Antibody Fv variants against a Dielma fastidiosa (2Fe-2S) ferredoxin domain-containing protein

Target sequence, possibly a single domain of the protein: MVTIEICIGSSCFVKGSNEVVELLKNYIAEHHLEEKVQLKGAFCMGQCTKGLGIKVNGKILEGATLYNVVDLLEPELKELL

Starting Fv: VH: QVQLVQSGAEVKKPGSSVKVSCKASGGSISTYPTSWVRQAPGQGLEWMGWIFPLFDMTNYAQKFQGRVIITADESSNTAYMELNSLKSEDTAVYYCAKMGRLSESEDDYGFYAVFDIWGQGTMVTVSS VL: DIVLTQTPLSLPVSLGDQASISCRSSQSLVDSSGYTYLHWYLQKPGQSPKLLIYKVSNRASGVPDRFSGSGSGTDFTLKISRVEAEDLGVYFCSQALNMESLTFGAGTKLELK

Structure prediction before any mutation:
Amino acid sequence: MVTIEICIGSSCFVKGSNEVVELLKNYIAEHHLEEKVQLKGAFCMGQCTKGLGIKVNGKILEGATLYNVVDLLEPELKELL
Amino acid sequence: QVQLVQSGAEVKKPGSSVKVSCKASGGSISTYPTSWVRQAPGQGLEWMGWIFPLFDMTNYAQKFQGRVIITADESSNTAYMELNSLKSEDTAVYYCAKMGRLSESEDDYGFYAVFDIWGQGTMVTVSS
Amino acid sequence: DIVLTQTPLSLPVSLGDQASISCRSSQSLVDSSGYTYLHWYLQKPGQSPKLLIYKVSNRASGVPDRFSGSGSGTDFTLKISRVEAEDLGVYFCSQALNMESLTFGAGTKLELK
Repeated sequence: MVTIEICIGSSCFVKGSNEVVELLKNYIAEHHLEEKVQLKGAFCMGQCTKGLGIKVNGKILEGATLYNVVDLLEPELKELL
Repeated sequence: QVQLVQSGAEVKKPGSSVKVSCKASGGSISTYPTSWVRQAPGQGLEWMGWIFPLFDMTNYAQKFQGRVIITADESSNTAYMELNSLKSEDTAVYYCAKMGRLSESEDDYGFYAVFDIWGQGTMVTVSS
Repeated sequence: DIVLTQTPLSLPVSLGDQASISCRSSQSLVDSSGYTYLHWYLQKPGQSPKLLIYKVSNRASGVPDRFSGSGSGTDFTLKISRVEAEDLGVYFCSQALNMESLTFGAGTKLELK
């Protein structure tokens, strides 16, 4: 089980988080990963000013944006594809 | 623009439960937190909790923990608040409210708990 | 919980007066990104609350510029430069620093003398 955490808290400013969640839900469905990948919301991730606050199994994805998040995630998901 | 329409007024007996609905239009309730806020007659505003359906998350104010249940039905685009074990002190207007964005920019999608859209309110009267 | 203390609780005015409402927080409302989560709502008689000012000083859409918000850290002020009849009602400050505990001030009733 791979866990993807996305910041949703008012003290964590995250650009594009809602759009990223929809993108990732569609990606999970398209690749049949529903039993292997979990999306979770989180309130504080320590990344509030550096773009999207996203972690994969506790690993921070530095510089994540709506436009690169899949590219940053794919190495972490490679064994499941 | 999101609009929130609530179910009608209710009169309840002590010890019973009430379930108030909040139907959204103009946007999906899945993509933002919906809060419930109540106001007893002549009193201030009291936050009860919120639901964020996209993450399957709820959060309840400590005062209401164990008595309030907040749910959402994405197929009907409707949020619900159920308050159990009603007492006369629970007589109030119950509002649902959409929580708004962190900034004015269209590319900032984080949320801060500003209540930018409110339902019309639902009067719940608890009397014997 | 973060406590918000509004003063005064009742503010009698004449139309055309300047009005000033204070909101003080038991702790700082500034997050690590520098955003301050202090908001103001107006509830007119018989109506739902409506957002007036968000993040201290930003007027919501349609709010006249006679409304202004200011302050920092723990001390905040809402001012109305010239009170009009449509401004009467109860003003609430609120804080949203943590999504797990949202609180409101007790309200300030702006009313005619």

The site on the target combined strand residues (Ile6, Cys7, Leu39 to Ala42), loop residues (Ile8, Gly9, Gly16, Phe43) and helical residues between Ser10 and Lys25. HC and LC denote the binder's heavy and light chains, each numbered sequentially rather than by an antibody scheme. Every structure and binding outcome here was computed, and nothing was measured. The starting Fv, which had no reliable pose on the target, served as the first lead.

HC L54K + HC L102Y was a poorer predicted binder than the start. Leucines in CDR-H2 and CDR-H3 gave way to a charged and an aromatic side chain, but neither design docked reliably, so no contacts could explain the difference.

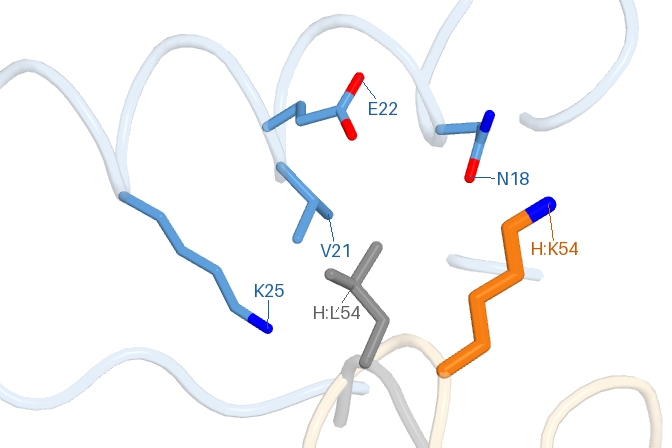
HC L54K with target Asn18, Val21, Glu22 and Lys25; close-ups show the old side chain in gray, the new one in orange and target residues in blue. Only one of the repeated predictions is pictured each time, with dashes for its possible hydrogen bonds; the text goes by what most predictions agree on, which may be fewer bonds.

HC W50E + LC S32D also gave a poorer predicted binder. It removed a large CDR-H2 ring and added negative charge there and in CDR-L1, and the pose stayed uncertain.

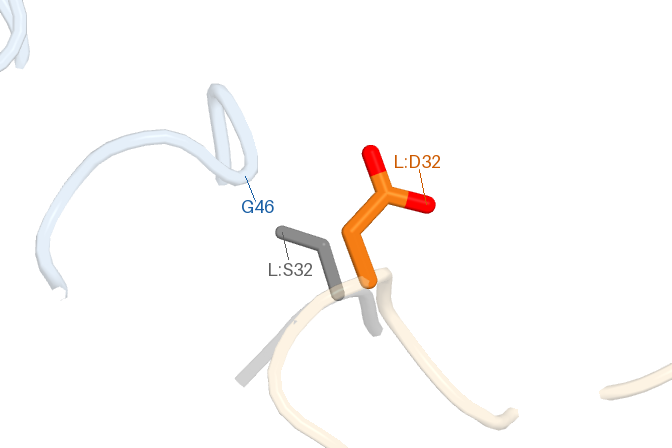
LC S32D with target Gly46, the old binder laid onto the new pose.

With HC L102E + LC D31A, the Fv was again a poorer predicted binder. CDR-H3 gained a carboxylate and CDR-L1 lost one, with no trustworthy interface to interpret.

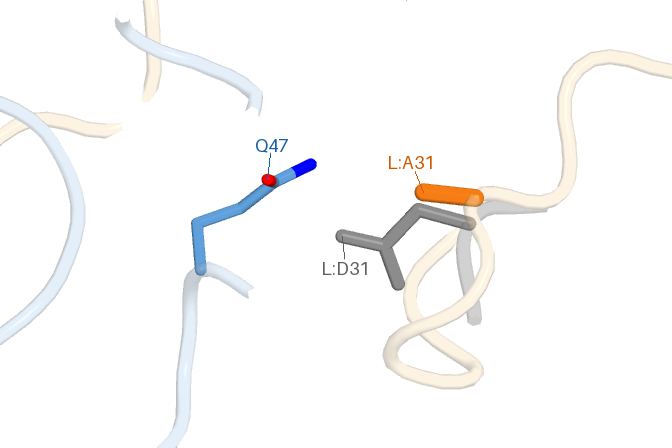
LC D31A with target Gln47, the old binder superposed on the new pose.

HC G110L + LC N98Y came out a poorer predicted binder as well. Extra bulk in CDR-H3 and CDR-L3 did not settle the pose, and the start remained the current lead.

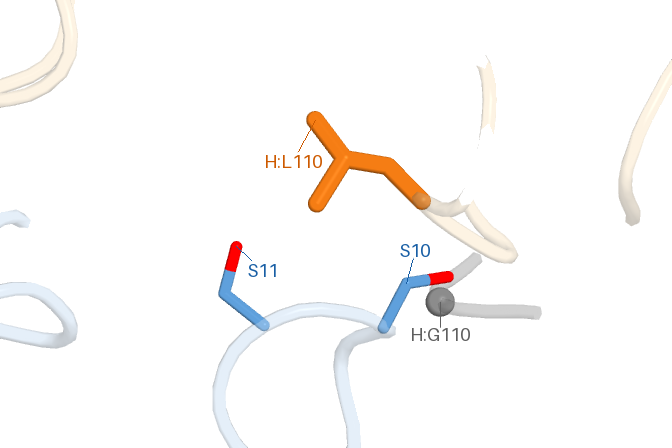
HC G110L with target Ser10 and Ser11, the old binder overlaid on the new pose.

HC L54N + HC A113V was a better predicted binder and became the current lead. The Fv now had a defined pose, in which HC Asn54 in CDR-H2 hydrogen-bonded to target Asn18 and HC Val113 in CDR-H3 rested against target Ser10. An amide can both donate and accept hydrogen bonds, which may suit this polar helix face better than leucine or the lysine tried earlier. Valine offers more packing surface than alanine, so either mutation could have contributed.

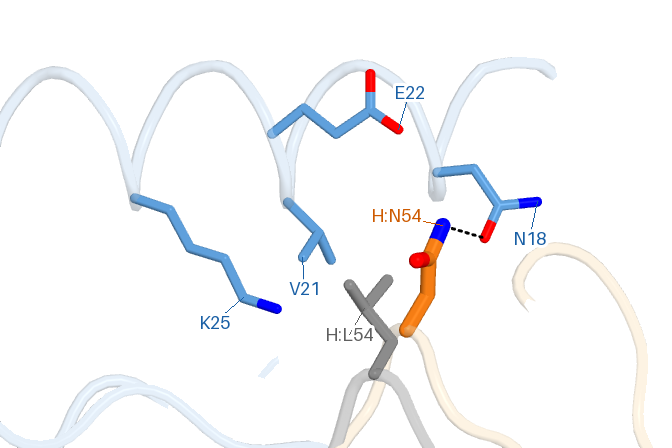
HC L54N with target Asn18, Val21, Glu22 and Lys25.

HC F52Y + HC Y109G produced a far poorer predicted binder, and the defined pose disappeared. HC Phe52 in CDR-H2 had packed against target Ile8, where an added hydroxyl might be costly to bury. HC Tyr109 had made no consistent contact, although glycine could have loosened CDR-H3.

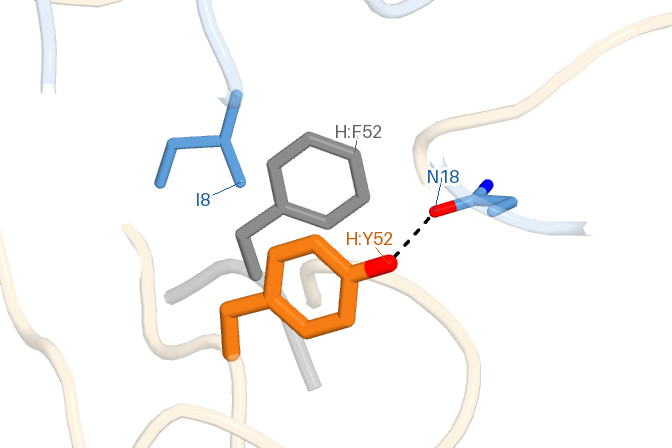
HC F52Y with target Ile8 and Asn18.

HC N59W + HC Y109L was a far better predicted binder, and both mutations were carried forward. Neither old residue had engaged the target consistently. HC Trp59 in CDR-H2 now packed against target Phe43, while HC Leu109 only grazed target Glu19. Elsewhere, HC Phe55 and HC Val113 gained contact with target Phe13, and HC Asp56 with target Lys40. The new aromatic pairing seemed a plausible source of the gain, but it was never tested apart from the CDR-H3 change.

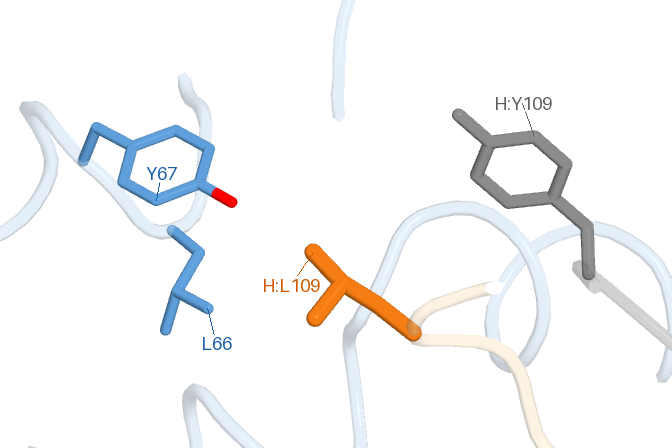
HC Y109L with target Leu66 and Tyr67, the old binder laid onto the new pose.

HC V113A + LC A96D made the Fv a far poorer predicted binder. HC Val113 had packed against target Ser10 and Phe13, whereas alanine scarcely reached Ser10. In CDR-L3, the backbone hydrogen bond from LC Ala96 to target Ser10 dwindled to a glancing contact with aspartate. HC Asp56 left target Lys40 and LC Met99 left target Gly9, although HC Asn54 gained a hydrogen bond to target Lys25. Lost nonpolar bulk, a poorly accommodated charge, or both may have been responsible.

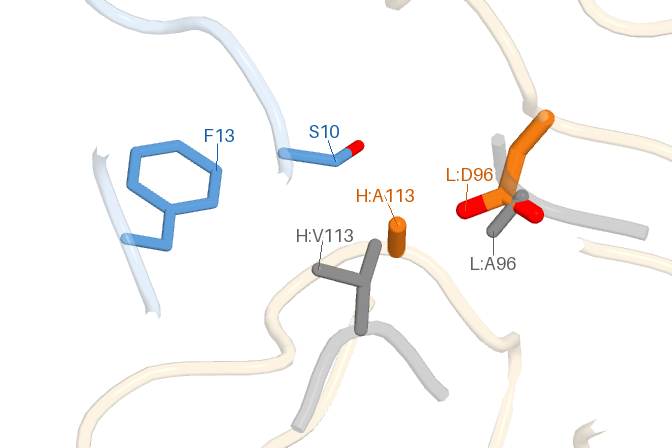
HC V113A + LC A96D with target Ser10 and Phe13.

HC W50V + LC E100I was likewise a far poorer predicted binder, with no dependable pose. HC Trp50 had covered target Ile8 and Phe43, and LC Glu100 in CDR-L3 had leaned on the same phenylalanine. Valine was probably too small to span that hydrophobic patch, though the LC mutation may have shared the cost.

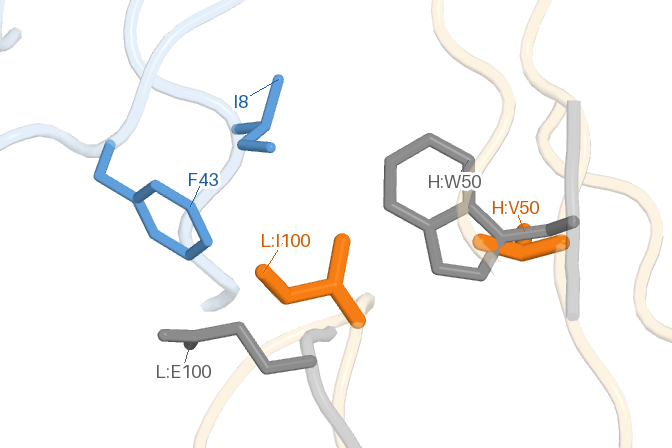
HC W50V + LC E100I with target Ile8 and Phe43.

LC D31K + LC L97F yielded a far poorer predicted binder. LC Asp31 had brushed target Ser11 and LC Leu97 had brushed target Ser10, and both replacements made only marginal contact with Ser10. These local contacts explained little. HC Asn54 traded packing against target Lys25 for hydrogen bonds to it and to target Asn18, while HC Val113 lost target Ser10 and Phe13. This suggested that the larger residues or the reversed charge had shifted the Fv.

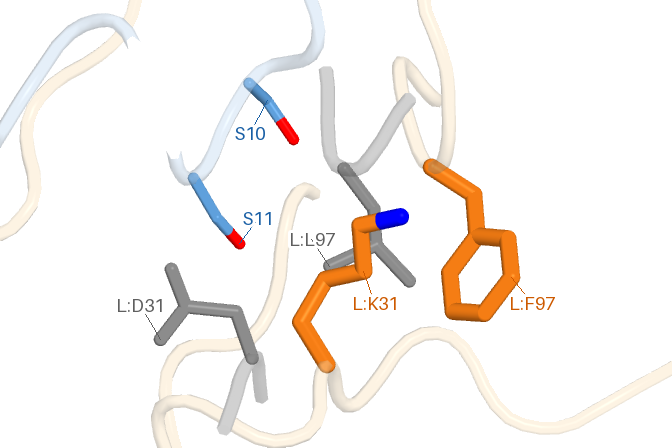
LC D31K + LC L97F with target Ser10 and Ser11.

The variant HC F111L + LC D31N was a far poorer predicted binder too. HC Phe111 in CDR-H3 had lain against target Phe13, and leucine met target Val14 instead. LC Asn31 turned a faint contact with target Ser11 into a hydrogen bond. However, HC Val113 lost its packing with target Phe13, HC Asn54 with target Lys25, and HC Asp56 with target Lys40. The new bond apparently could not offset the looser fit.

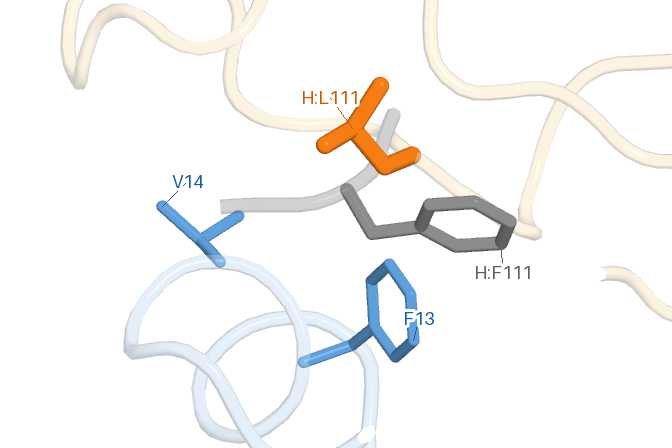
HC F111L with target Phe13 and Val14, the old binder superposed on the new pose.

HC P53L + LC Y37L gave a better predicted binder, which took over as the current lead. In CDR-H2, HC Pro53 had made no steady contact and leucine just reached target Lys25. In CDR-L1, LC Tyr37 had packed against target Ser10, which leucine only skimmed. Larger changes lay elsewhere: HC Phe52 gained target Asn18, HC Asn54 went from packing against target Lys25 to hydrogen-bonding with it, and HC Tyr112 replaced HC Phe111 on target Phe13. LC Ala96 lost its backbone bond to target Ser10. The benefit was probably indirect, through resettling of the loops.

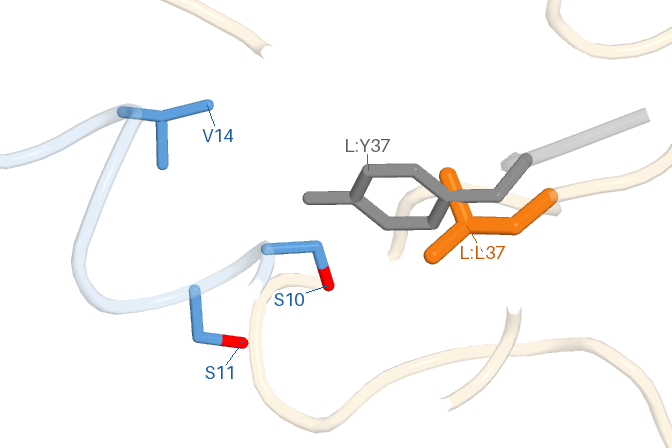
LC Y37L with target Ser10, Ser11 and Val14.

With HC W50A + HC L53Y, the result was a far poorer predicted binder that could not be placed reliably. Alanine removed the ring covering target Ile8 and Phe43, while tyrosine replaced a leucine that had hardly touched target Lys25. Glutamate, valine and alanine at HC position 50 had now all appeared in poorer variants, pointing to a need for tryptophan, though each came with a second mutation.

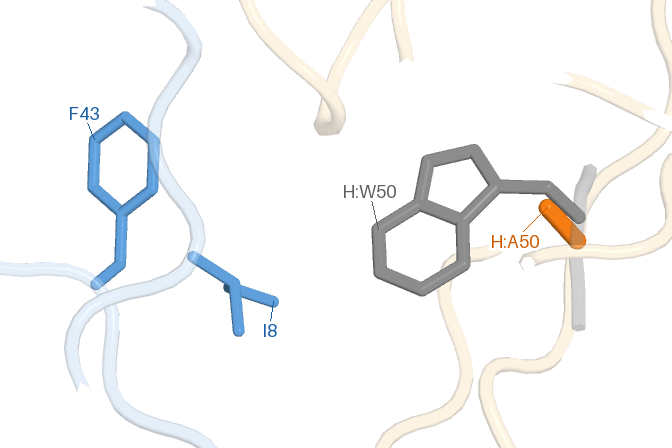
HC W50A with target Ile8 and Phe43.

HC F55L + LC D31T was a far poorer predicted binder. HC Phe55 in CDR-H2 had sat between the target's strands and helical residues, against Ile6, Ile8, Phe13, Ser17, Asn18, Val21 and Gly41. Leucine kept the backbone-to-backbone hydrogen bond with target Gly41 and picked up Lys40, but lost Ile8, Phe13, Ser17 and Asn18, suggesting an underfilled pocket. LC Thr31 merely grazed target Ser11, whereas LC Asp31 in this lead had hydrogen-bonded to target Ser10. LC Ser33 also lost a hydrogen bond to target Ser11, while HC Asn54 gained packing against target Lys25.

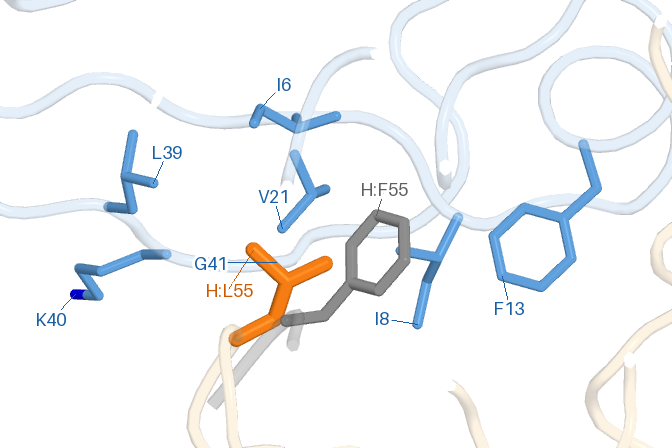
HC F55L with target Ile6, Ile8, Phe13, Val21, Leu39, Lys40 and Gly41.

HC N54L + HC L109Y, which restored two starting residues, gave a far poorer predicted binder. HC Asn54 had hydrogen-bonded to target Asn18, Glu22 and Lys25 and packed against Val21. Leucine lay against target Asn18 and Val21 but could offer no side-chain hydrogen bonds, a likely part of the cost. HC Leu109 had rested on target Gly16, and tyrosine met target Val14 instead. HC Thr31 lost its backbone bond to target Asn18, HC Phe52 lost its packing there, and HC Val113 came off target Ser10.

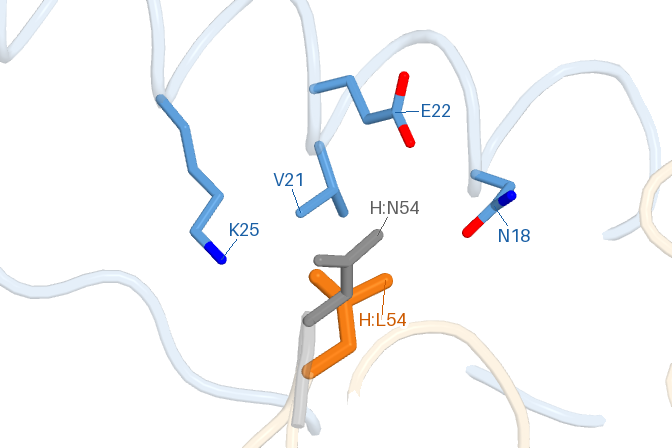
HC N54L with target Asn18, Val21, Glu22 and Lys25.

The best design overall carried HC P53L + HC L54N + HC N59W + HC Y109L + HC A113V + LC Y37L. It was a far better predicted binder than the start, with a confidently modelled interface.

Final Fv: VH: QVQLVQSGAEVKKPGSSVKVSCKASGGSISTYPTSWVRQAPGQGLEWMGWIFLNFDMTWYAQKFQGRVIITADESSNTAYMELNSLKSEDTAVYYCAKMGRLSESEDDLGFYVVFDIWGQGTMVTVSS VL: DIVLTQTPLSLPVSLGDQASISCRSSQSLVDSSGYTLLHWYLQKPGQSPKLLIYKVSNRASGVPDRFSGSGSGTDFTLKISRVEAEDLGVYFCSQALNMESLTFGAGTKLELK

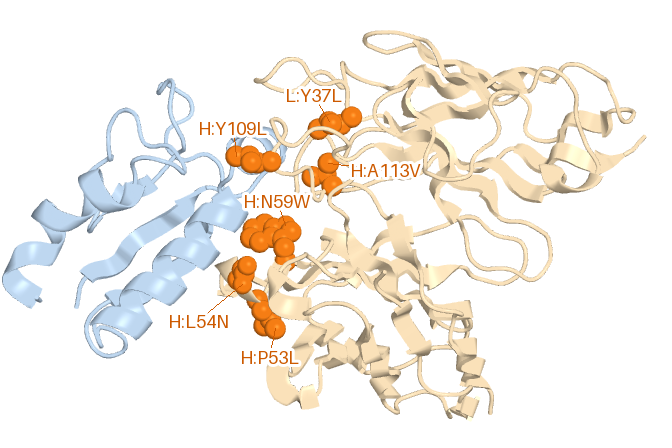
The whole final complex, with the target in pale blue, the binder in pale orange and side chains that differ from the start as orange spheres.

The predictions favored an aromatic CDR-H2 over the target's hydrophobic surface: HC Phe55 in the pocket lined by Ile6, Ile8, Phe13 and Val21, with its backbone bonded to Gly41, and HC Trp50, Phe52 and Trp59, helped by HC Met57, across target Ile8 and Phe43. Beside these they favored a small amide, HC Asn54, facing target Asn18, Glu22 and Lys25. In CDR-H3, the preferred arrangement put HC Val113 on target Ser10 and Phe13, HC Tyr112 on target Phe13 and Asn18, and HC Leu109 on target Gly16. Short polar residues, LC Asp31, Ser32 and Ser33, hydrogen-bonded to target Ser10 and Ser11.

The predictions disfavored smaller side chains at HC positions 50, 55, 111 and 113, a hydroxyl on HC Phe52, leucine or lysine at HC position 54, aspartate at LC position 96, and every replacement tried for LC Asp31. Because all mutations came in pairs, these preferences for individual positions remained inferences.